# Nanobody mutations against a Kitasatospora DUF952 protein

The surface covered by this nanobody centred on a short, leucine-bearing helix of a DUF952 domain-containing protein from Kitasatospora. Around the helix lay loops and strands with a mix of aromatic and charged side chains.

Target sequence: MIYHLAPLDDWLHDPGRPYAAASLLTDGFIHCSADEQTVLAVANAFFAEAQGPLMALLIEESLVEPMVKWEAPDGEPPAGATPGILFPHVYGRLNRTAVVGLEKLERGPDGRWATLLPWS

Starting nanobody: QVQLVESGGGLVQAGGSLRLSCAASGYTDNIFGVGWYRQAPGKERELVAGILLEDGYTYYADSVKGRFTISRDNAKNTVYLQMNSLKPEDTAVYYCAAREKGKRKPDYWGQGTQVTVSS

Backbone model:
């Protein structure tokens, strides 16, 4: 199981086509995380100010059609990430059939992203 | 090997328009995406617009959203950048770059075309 953070609106956009993220053009791949601890670390590092629902796409790696590479982060990993973790990168649009679930991120009392809850 | 040739640059007054072209030749089968980058004097190159060749998904930097449009001619190996409502801040050398599948950085670059926007 690997995880991709997306605003709900990005996931719902153009649902008849494979999922795309801007990182396909800025970085060459879709950013994913290997575990929930790392998903929360990434959410707090890069999505701290996000408005509206923030989702974790639960992705079954064996169902992903594009190439998946497990690579070291560019620079330092986000604070709170699992030590020594590699990041799965999806080099292409994500076939929606590989997404086996959605979880909503919830903030704790301090305003930081703290938990993932089943969405559907 | 892929070669990229840009054209369409020039001098234009603020508020004007230009259309840049990027013609690709060679072994283009592995090209995943094409981007327009720009570099102003003393600044780093920045991606301003990009397109995935498979299905036409597009990206725009915030500084150009609503003013620039990237497109592809299906019959020609050519990608366009339509630049409208040009501002002096858009003055730069514009480069076309192509990325192969599975690559973190663009593999091929054109020579660049100068865009100058006068106030």
């Amino acid at each position: 199981m690997i995880y991709h953070l997306a605003p709900l609106d990005d996931w719902l956009h153009d649902p008849g086509r494979p999922y795309a993220a801007a990182s396909l053009l800025t970085d060459g791949f879709i950013h994913c995380s290997a575990d929930e601890q790392t998903v929360l670390a990434v959410a707090n590092a890069f999505f701290a100010e996000a408005q509206g629902p923030l989702m974790a796409l639960l992705i079954e790696e064996s169902l992903v059609e594009p190439m998946v590479k497990w690579e070291a982060p560019d620079g330092e990993p986000p604070a709170g990430a699992t030590p020594g973790i590699l990041f799965p990168h999806v080099y292409g649009r994500l076939n929606r059939t590989a997404v086996v679930g959605l979880e909503k991120l919830e903030r704790g009392p301090d305003g930081r992203w703290a938990t993932l809850l089943p969405w559907s | 090997q892929v070669q990229l040739v840009e054209s369409g640059g020039g001098l234009v007054q603020a508020g004007g328009s230009l259309r840049l072209s990027c013609a690709a030749s060679g072994y283009t089968d592995n090209i995943f995406g094409v981007g327009w980058y720009r570099q102003a004097p003393g600044k780093e190159r920045e991606l301003v617009a990009g397109i995935l060749l498979e299905d036409g998904y597009t990206y725009y930097a915030d500084s150009v959203k609503g003013r620039f449009t990237i497109s592809r001619d299906n019959a020609k190996n050519t990608v366009y950048l339509q630049m409208n409502s040009l501002k002096p801040e858009d003055t730069a050398v514009y480069y076309c770059a192509a990325r192969e599948k599975g690559k973190r950085k663009p593999d091929y670059w054109g020579q660049g075309t100068q865009v100058t926007v006068s106030s």

All structures here, and all gains, losses and ties, were computed rather than measured. Residues are numbered sequentially along each chain, without an antibody numbering scheme. Each round mutated the parent sequence, meaning the best design up to that point, and was compared with it.

## Round 1: Y57F and R99Y

Y57F with R99Y was predicted to be severely damaging. In the parent, CDR2 residue Y57 lay against target A20, A21, A22 and L25 and hydrogen-bonded to the A22 backbone, while R99 in CDR3 bonded to the target's L25 backbone. The variant could not be placed reliably. Removing the hydroxyl, the guanidinium or both may have been responsible.

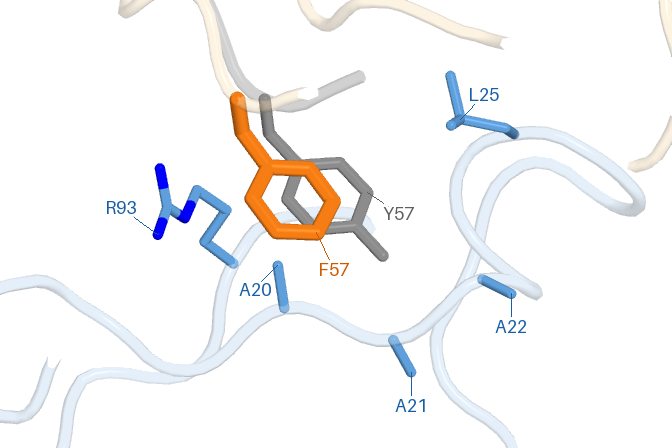
Y57F near target A20, A21, A22, L25 and R93, with the old side chain gray, the new one orange and target residues blue. Throughout, dashed lines are the polar contacts of just the one model drawn; a bond that most other predictions lack is treated as absent in the text.

## Round 2: F32W and I51P

F32W and I51P together came out far behind in the prediction. F32 in CDR1 had rested on target L24 and G92, whereas I51 in CDR2 only grazed L25. No dependable binding mode emerged. Tryptophan may have been too bulky, or proline may have distorted the strand leading into the CDR2 loop.

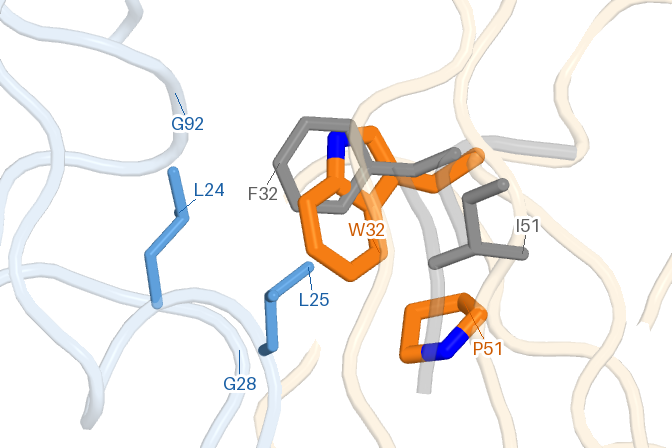
F32W and I51P with target L24, L25, G28 and G92.

## Round 3: K103I

K103I was predicted to diminish binding. Lysine and isoleucine alike only brushed target D27, G28 and Y91 from this CDR3 position. Elsewhere, binder L47 gained contact with target L25, but Y57 lost its packing on target A22 and R104 on target Y91. The branched side chain may have shifted the loop and, with it, the fit.

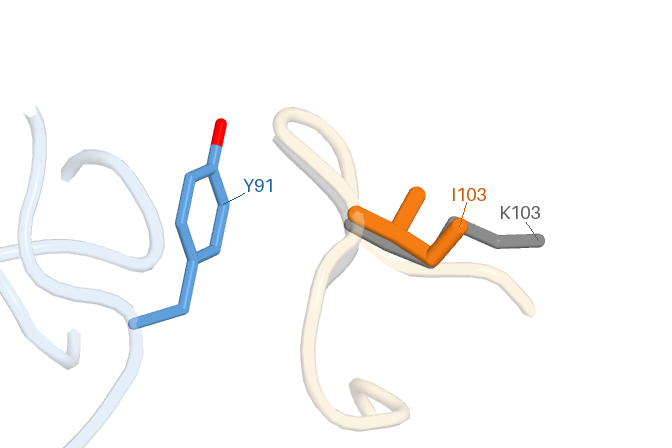
K103I beside target Y91.

## Round 4: L52I

L52I was predicted to be tolerated, finishing about level with the parent sequence, which was retained. In CDR2, leucine had touched target L24, L25 and R93, and isoleucine kept only the two leucines. Binder F32 also lost contact with target G92. Hydrophobic cover of the leucine pair seemed to matter more than those outlying contacts.

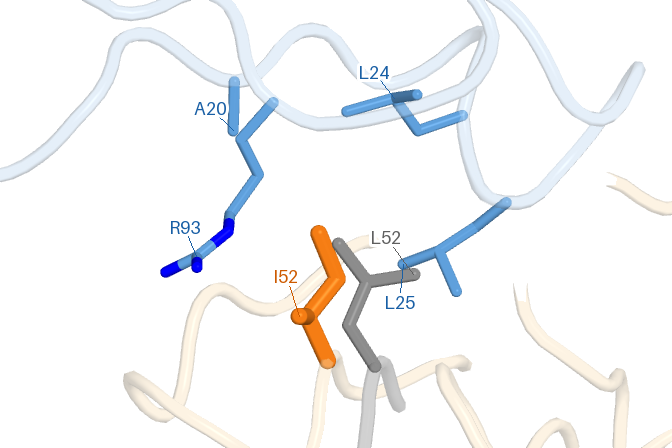
L52I among target A20, L24, L25 and R93.

## Round 5: R99H and R104Q

The prediction put R99H with R104Q far behind. Histidine sat against target L25, D27 and G28 but lacked arginine's bond to the L25 backbone. At CDR3 position 104, glutamine kept target F29, lost Y91 and reduced the E71 salt bridge to a hydrogen bond.

Binder Y57 also let go of target A21 and A22. New contacts from framework Y37 and L47 to target L25 apparently could not compensate.

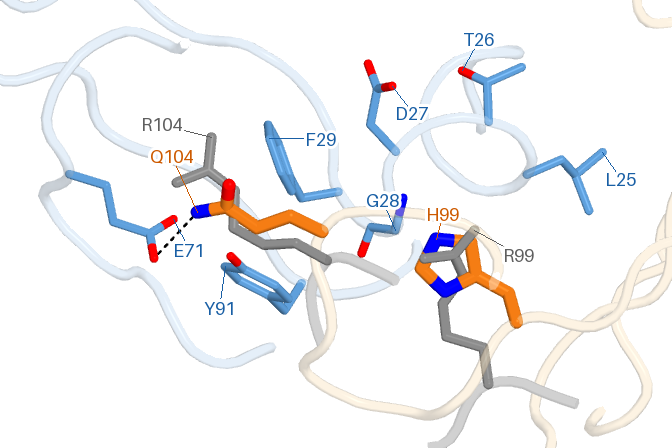
R99H and R104Q with target L25 through F29, E71 and Y91.

## Round 6: F32L and G50A

F32L plus G50A was predicted to boost binding, and the pair entered the parent sequence. Leucine only skimmed target L24 and G28, where phenylalanine had packed on L24 and G92. In CDR2, alanine's methyl group turned a marginal contact with target L25 into real packing.

Binder R99 also gained a hydrogen bond to the target's T26 backbone. The helix may have seated more snugly, though neither mutation was tested alone.

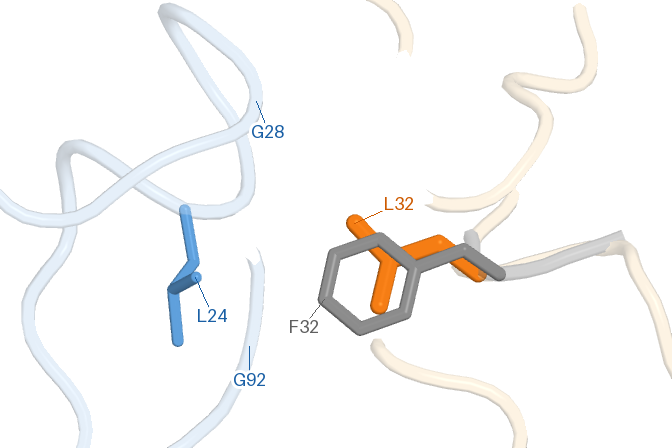
F32L near target L24, G28 and G92.

## Round 7: I51E and G102Y

I51E combined with G102Y came out behind in the prediction. Position 51 stayed at the fringe of target L25. In CDR3, tyrosine reached target M67 and Y91, but the backbone hydrogen bond from G102 to target K69 disappeared. That may have been a poor trade, or glutamate may have unsettled a normally inward-facing nanobody position.

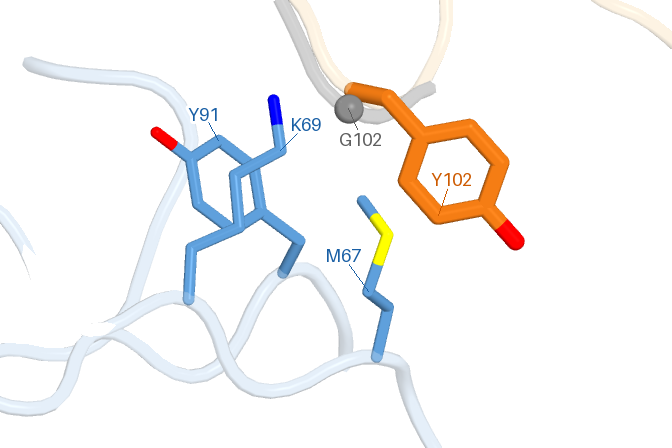
G102Y with target M67, K69 and Y91.

## Round 8: L32F and K103Y

L32F with K103Y was predicted to diminish binding sharply. The restored phenylalanine regained target L24 and G92, while tyrosine, like lysine, scarcely reached D27, G28 and Y91. Binder R104 added packing on target E71, but R99 lost its bond to the T26 backbone. That bond had appeared when L32 came in, which hinted that the smaller residue allowed it, although K103Y could also have been at fault.

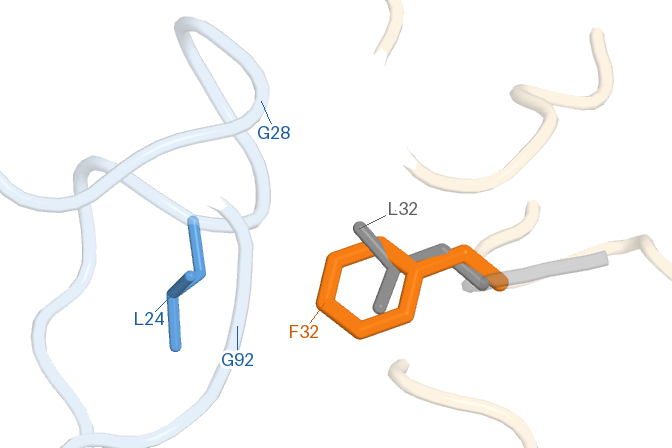
L32F near target L24, G28 and G92.

## Round 9: Y57R

Y57R was predicted to be advantageous and was carried forward. Arginine gave up tyrosine's contacts with target A20, A21, A22 and L25, instead lying against R17 and hydrogen-bonding to the P18 backbone. Binder L32 also settled onto target L24.

This placed a positive charge close to target R17 and R93. Arginines can stack on one another, and the nearby binder residues E54 and D55 plausibly offset the repulsion.

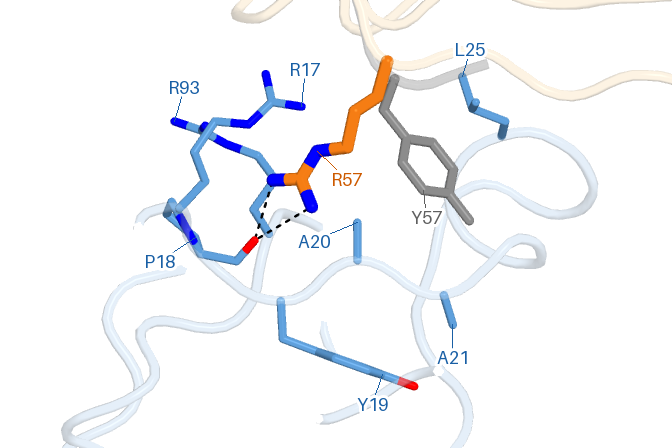
Y57R with target R17 through A21, L25 and R93.

## Round 10: E54N

E54N alone was predicted to be highly damaging. The CDR2 glutamate had packed against target R93 and formed a salt bridge with it, and the asparagine variant had no trustworthy pose. Shorter and neutral, asparagine probably could neither replace that bridge nor balance the clustered arginines.

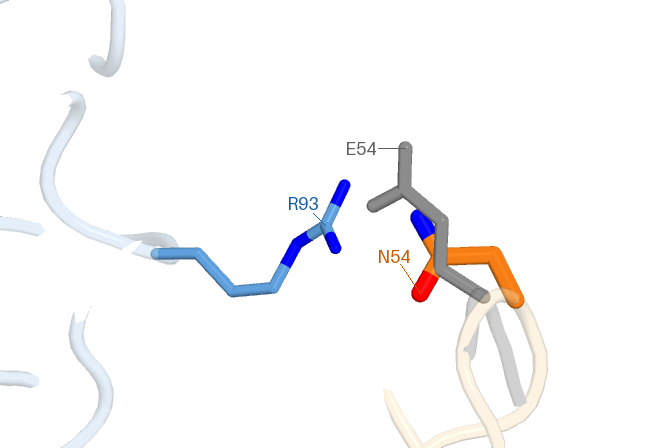
E54N beside target R93, with the variant overlaid on the parent's pose.

## Round 11: L32R and D55N

L32R and D55N fell far behind in the prediction. L32 had covered target L24, while D55 in CDR2 bridged to both target R17 and R93 and hydrogen-bonded to R17 through the backbone. The variant's placement was uncertain. Putting a charge against leucine and removing one from between two arginines were both plausible liabilities.

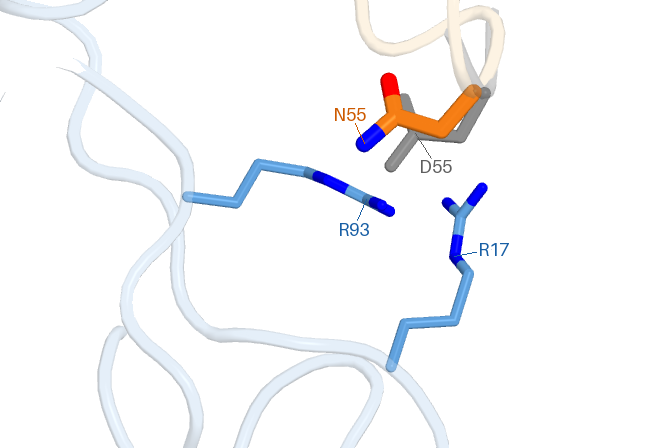
D55N with target R17 and R93, the variant overlaid on the parent's pose.

## Round 12: R99K and K103E

A steep drop in binding was predicted for R99K with K103E. R99 had bonded to the backbone of target L25 and T26 and rested on D27 and G28, while K103 remained peripheral. No convincing complex was obtained. Lysine keeps the charge but lacks arginine's broad hydrogen-bonding head, and glutamate may have been repelled by target D27.

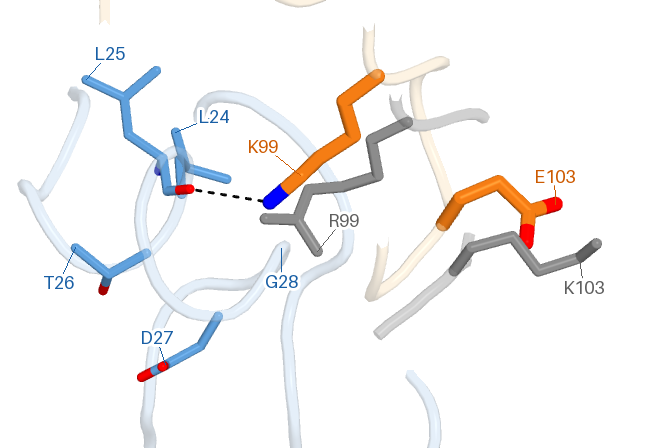
R99K and K103E along target L24 through G28.

## Round 13: R57N

R57N came out far behind in the prediction. Asparagine lost the packing on target R17 and the bond to P18, making only glancing contact with A20 and L25. The bond between binder G102 and target K69 vanished too. Asparagine was probably too short to grip this loop as tyrosine and arginine each had.

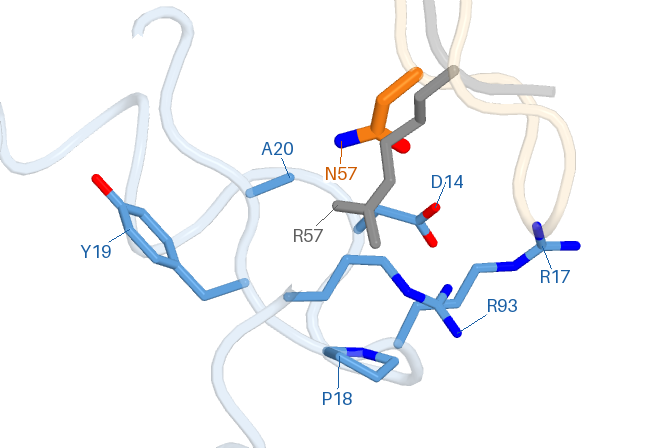
R57N with target D14, R17 through A20, and R93.

## Round 14: A50L and L52Y

A50L with L52Y was predicted to be very damaging. A50 had fitted against target L25, and L52 against L24, L25 and R93. With both enlarged, the model found no reliable arrangement, suggesting that at least one had outgrown the space beside the helix.

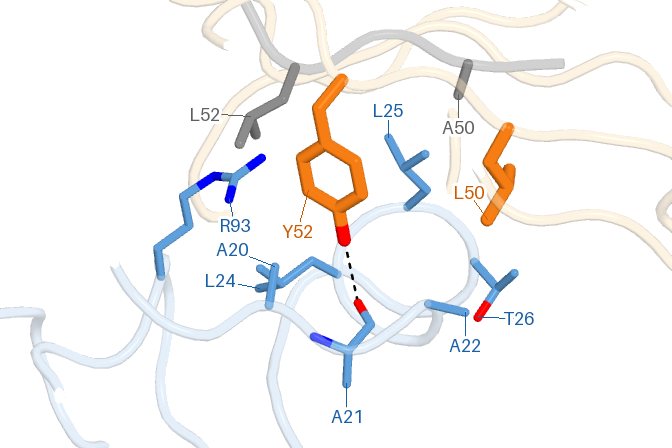
A50L and L52Y with target A20 through A22, L24 through T26, and R93.

## Round 15: G33S and G56D

G33S and G56D came out ahead in the prediction, and both were kept. Neither glycine had made steady contact with the target. Serine in CDR1 just reached target L25, and aspartate in CDR2 still had no consistent partner, so the contacts did not explain the gain. Stiffer loops or extra negative charge near the arginines might have helped.

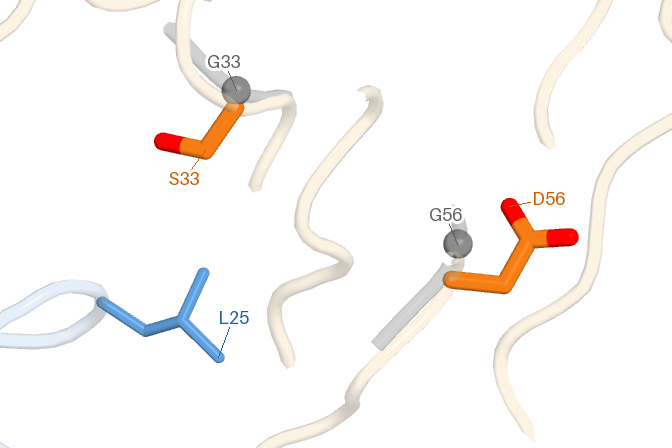
G33S and G56D with target L25.

## Round 16: Y59G and R99W

Y59G with R99W was predicted to diminish binding greatly. Y59, at the end of CDR2, had covered target L25 and T26, whose backbone R99 bonded. The variant lacked a credible pose. Glycine removed the aromatic cover, and tryptophan was unlikely to reproduce both hydrogen bonds.

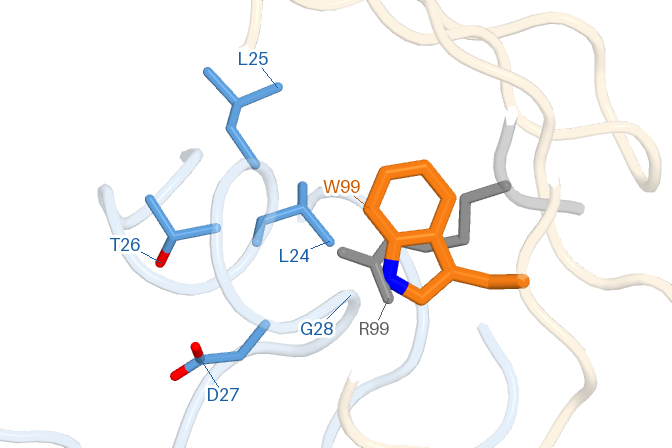
R99W along target L24 through G28.

## What this target wants from a binder

The best design came from round 15 and carried F32L, G33S, G50A, G56D and Y57R. It stood far ahead of the starting nanobody in the prediction, with a confidently modelled interface.

Final nanobody: QVQLVESGGGLVQAGGSLRLSCAASGYTDNILSVGWYRQAPGKERELVAAILLEDDRTYYADSVKGRFTISRDNAKNTVYLQMNSLKPEDTAVYYCAAREKGKRKPDYWGQGTQVTVSS

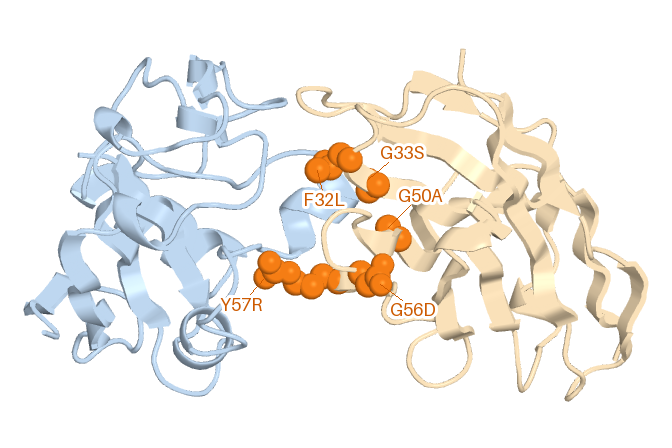
The final complex, with the target pale blue, the binder pale orange and side chains that differ from the start as orange spheres.

The predictions favored close hydrophobic cover of target L24, L25 and T26, supplied by binder L32, L47, A50, L52 and Y59. Isoleucine also served at 52. Beside that patch, they favored acidic residues at binder 54 and 55 facing target R17 and R93, with a long arginine at 57 reaching the P18 backbone.

In CDR3, the favored design used R99 to bond to the target's L25 and T26 backbone and G102 to bond to K69. R104 lay on target F29 and Y91 and paired with E71 and D74. Every variant replacing R99 fell far behind, though each carried a second mutation.

The predictions argued against neutralizing binder E54, shortening position 57 to asparagine or putting isoleucine at 103. On the less certain evidence of paired mutations, they also disfavored neutralizing D55, replacing I51, G102 or R104, stripping away Y59, and crowding the helix with bulky side chains at 32, 50 or 52.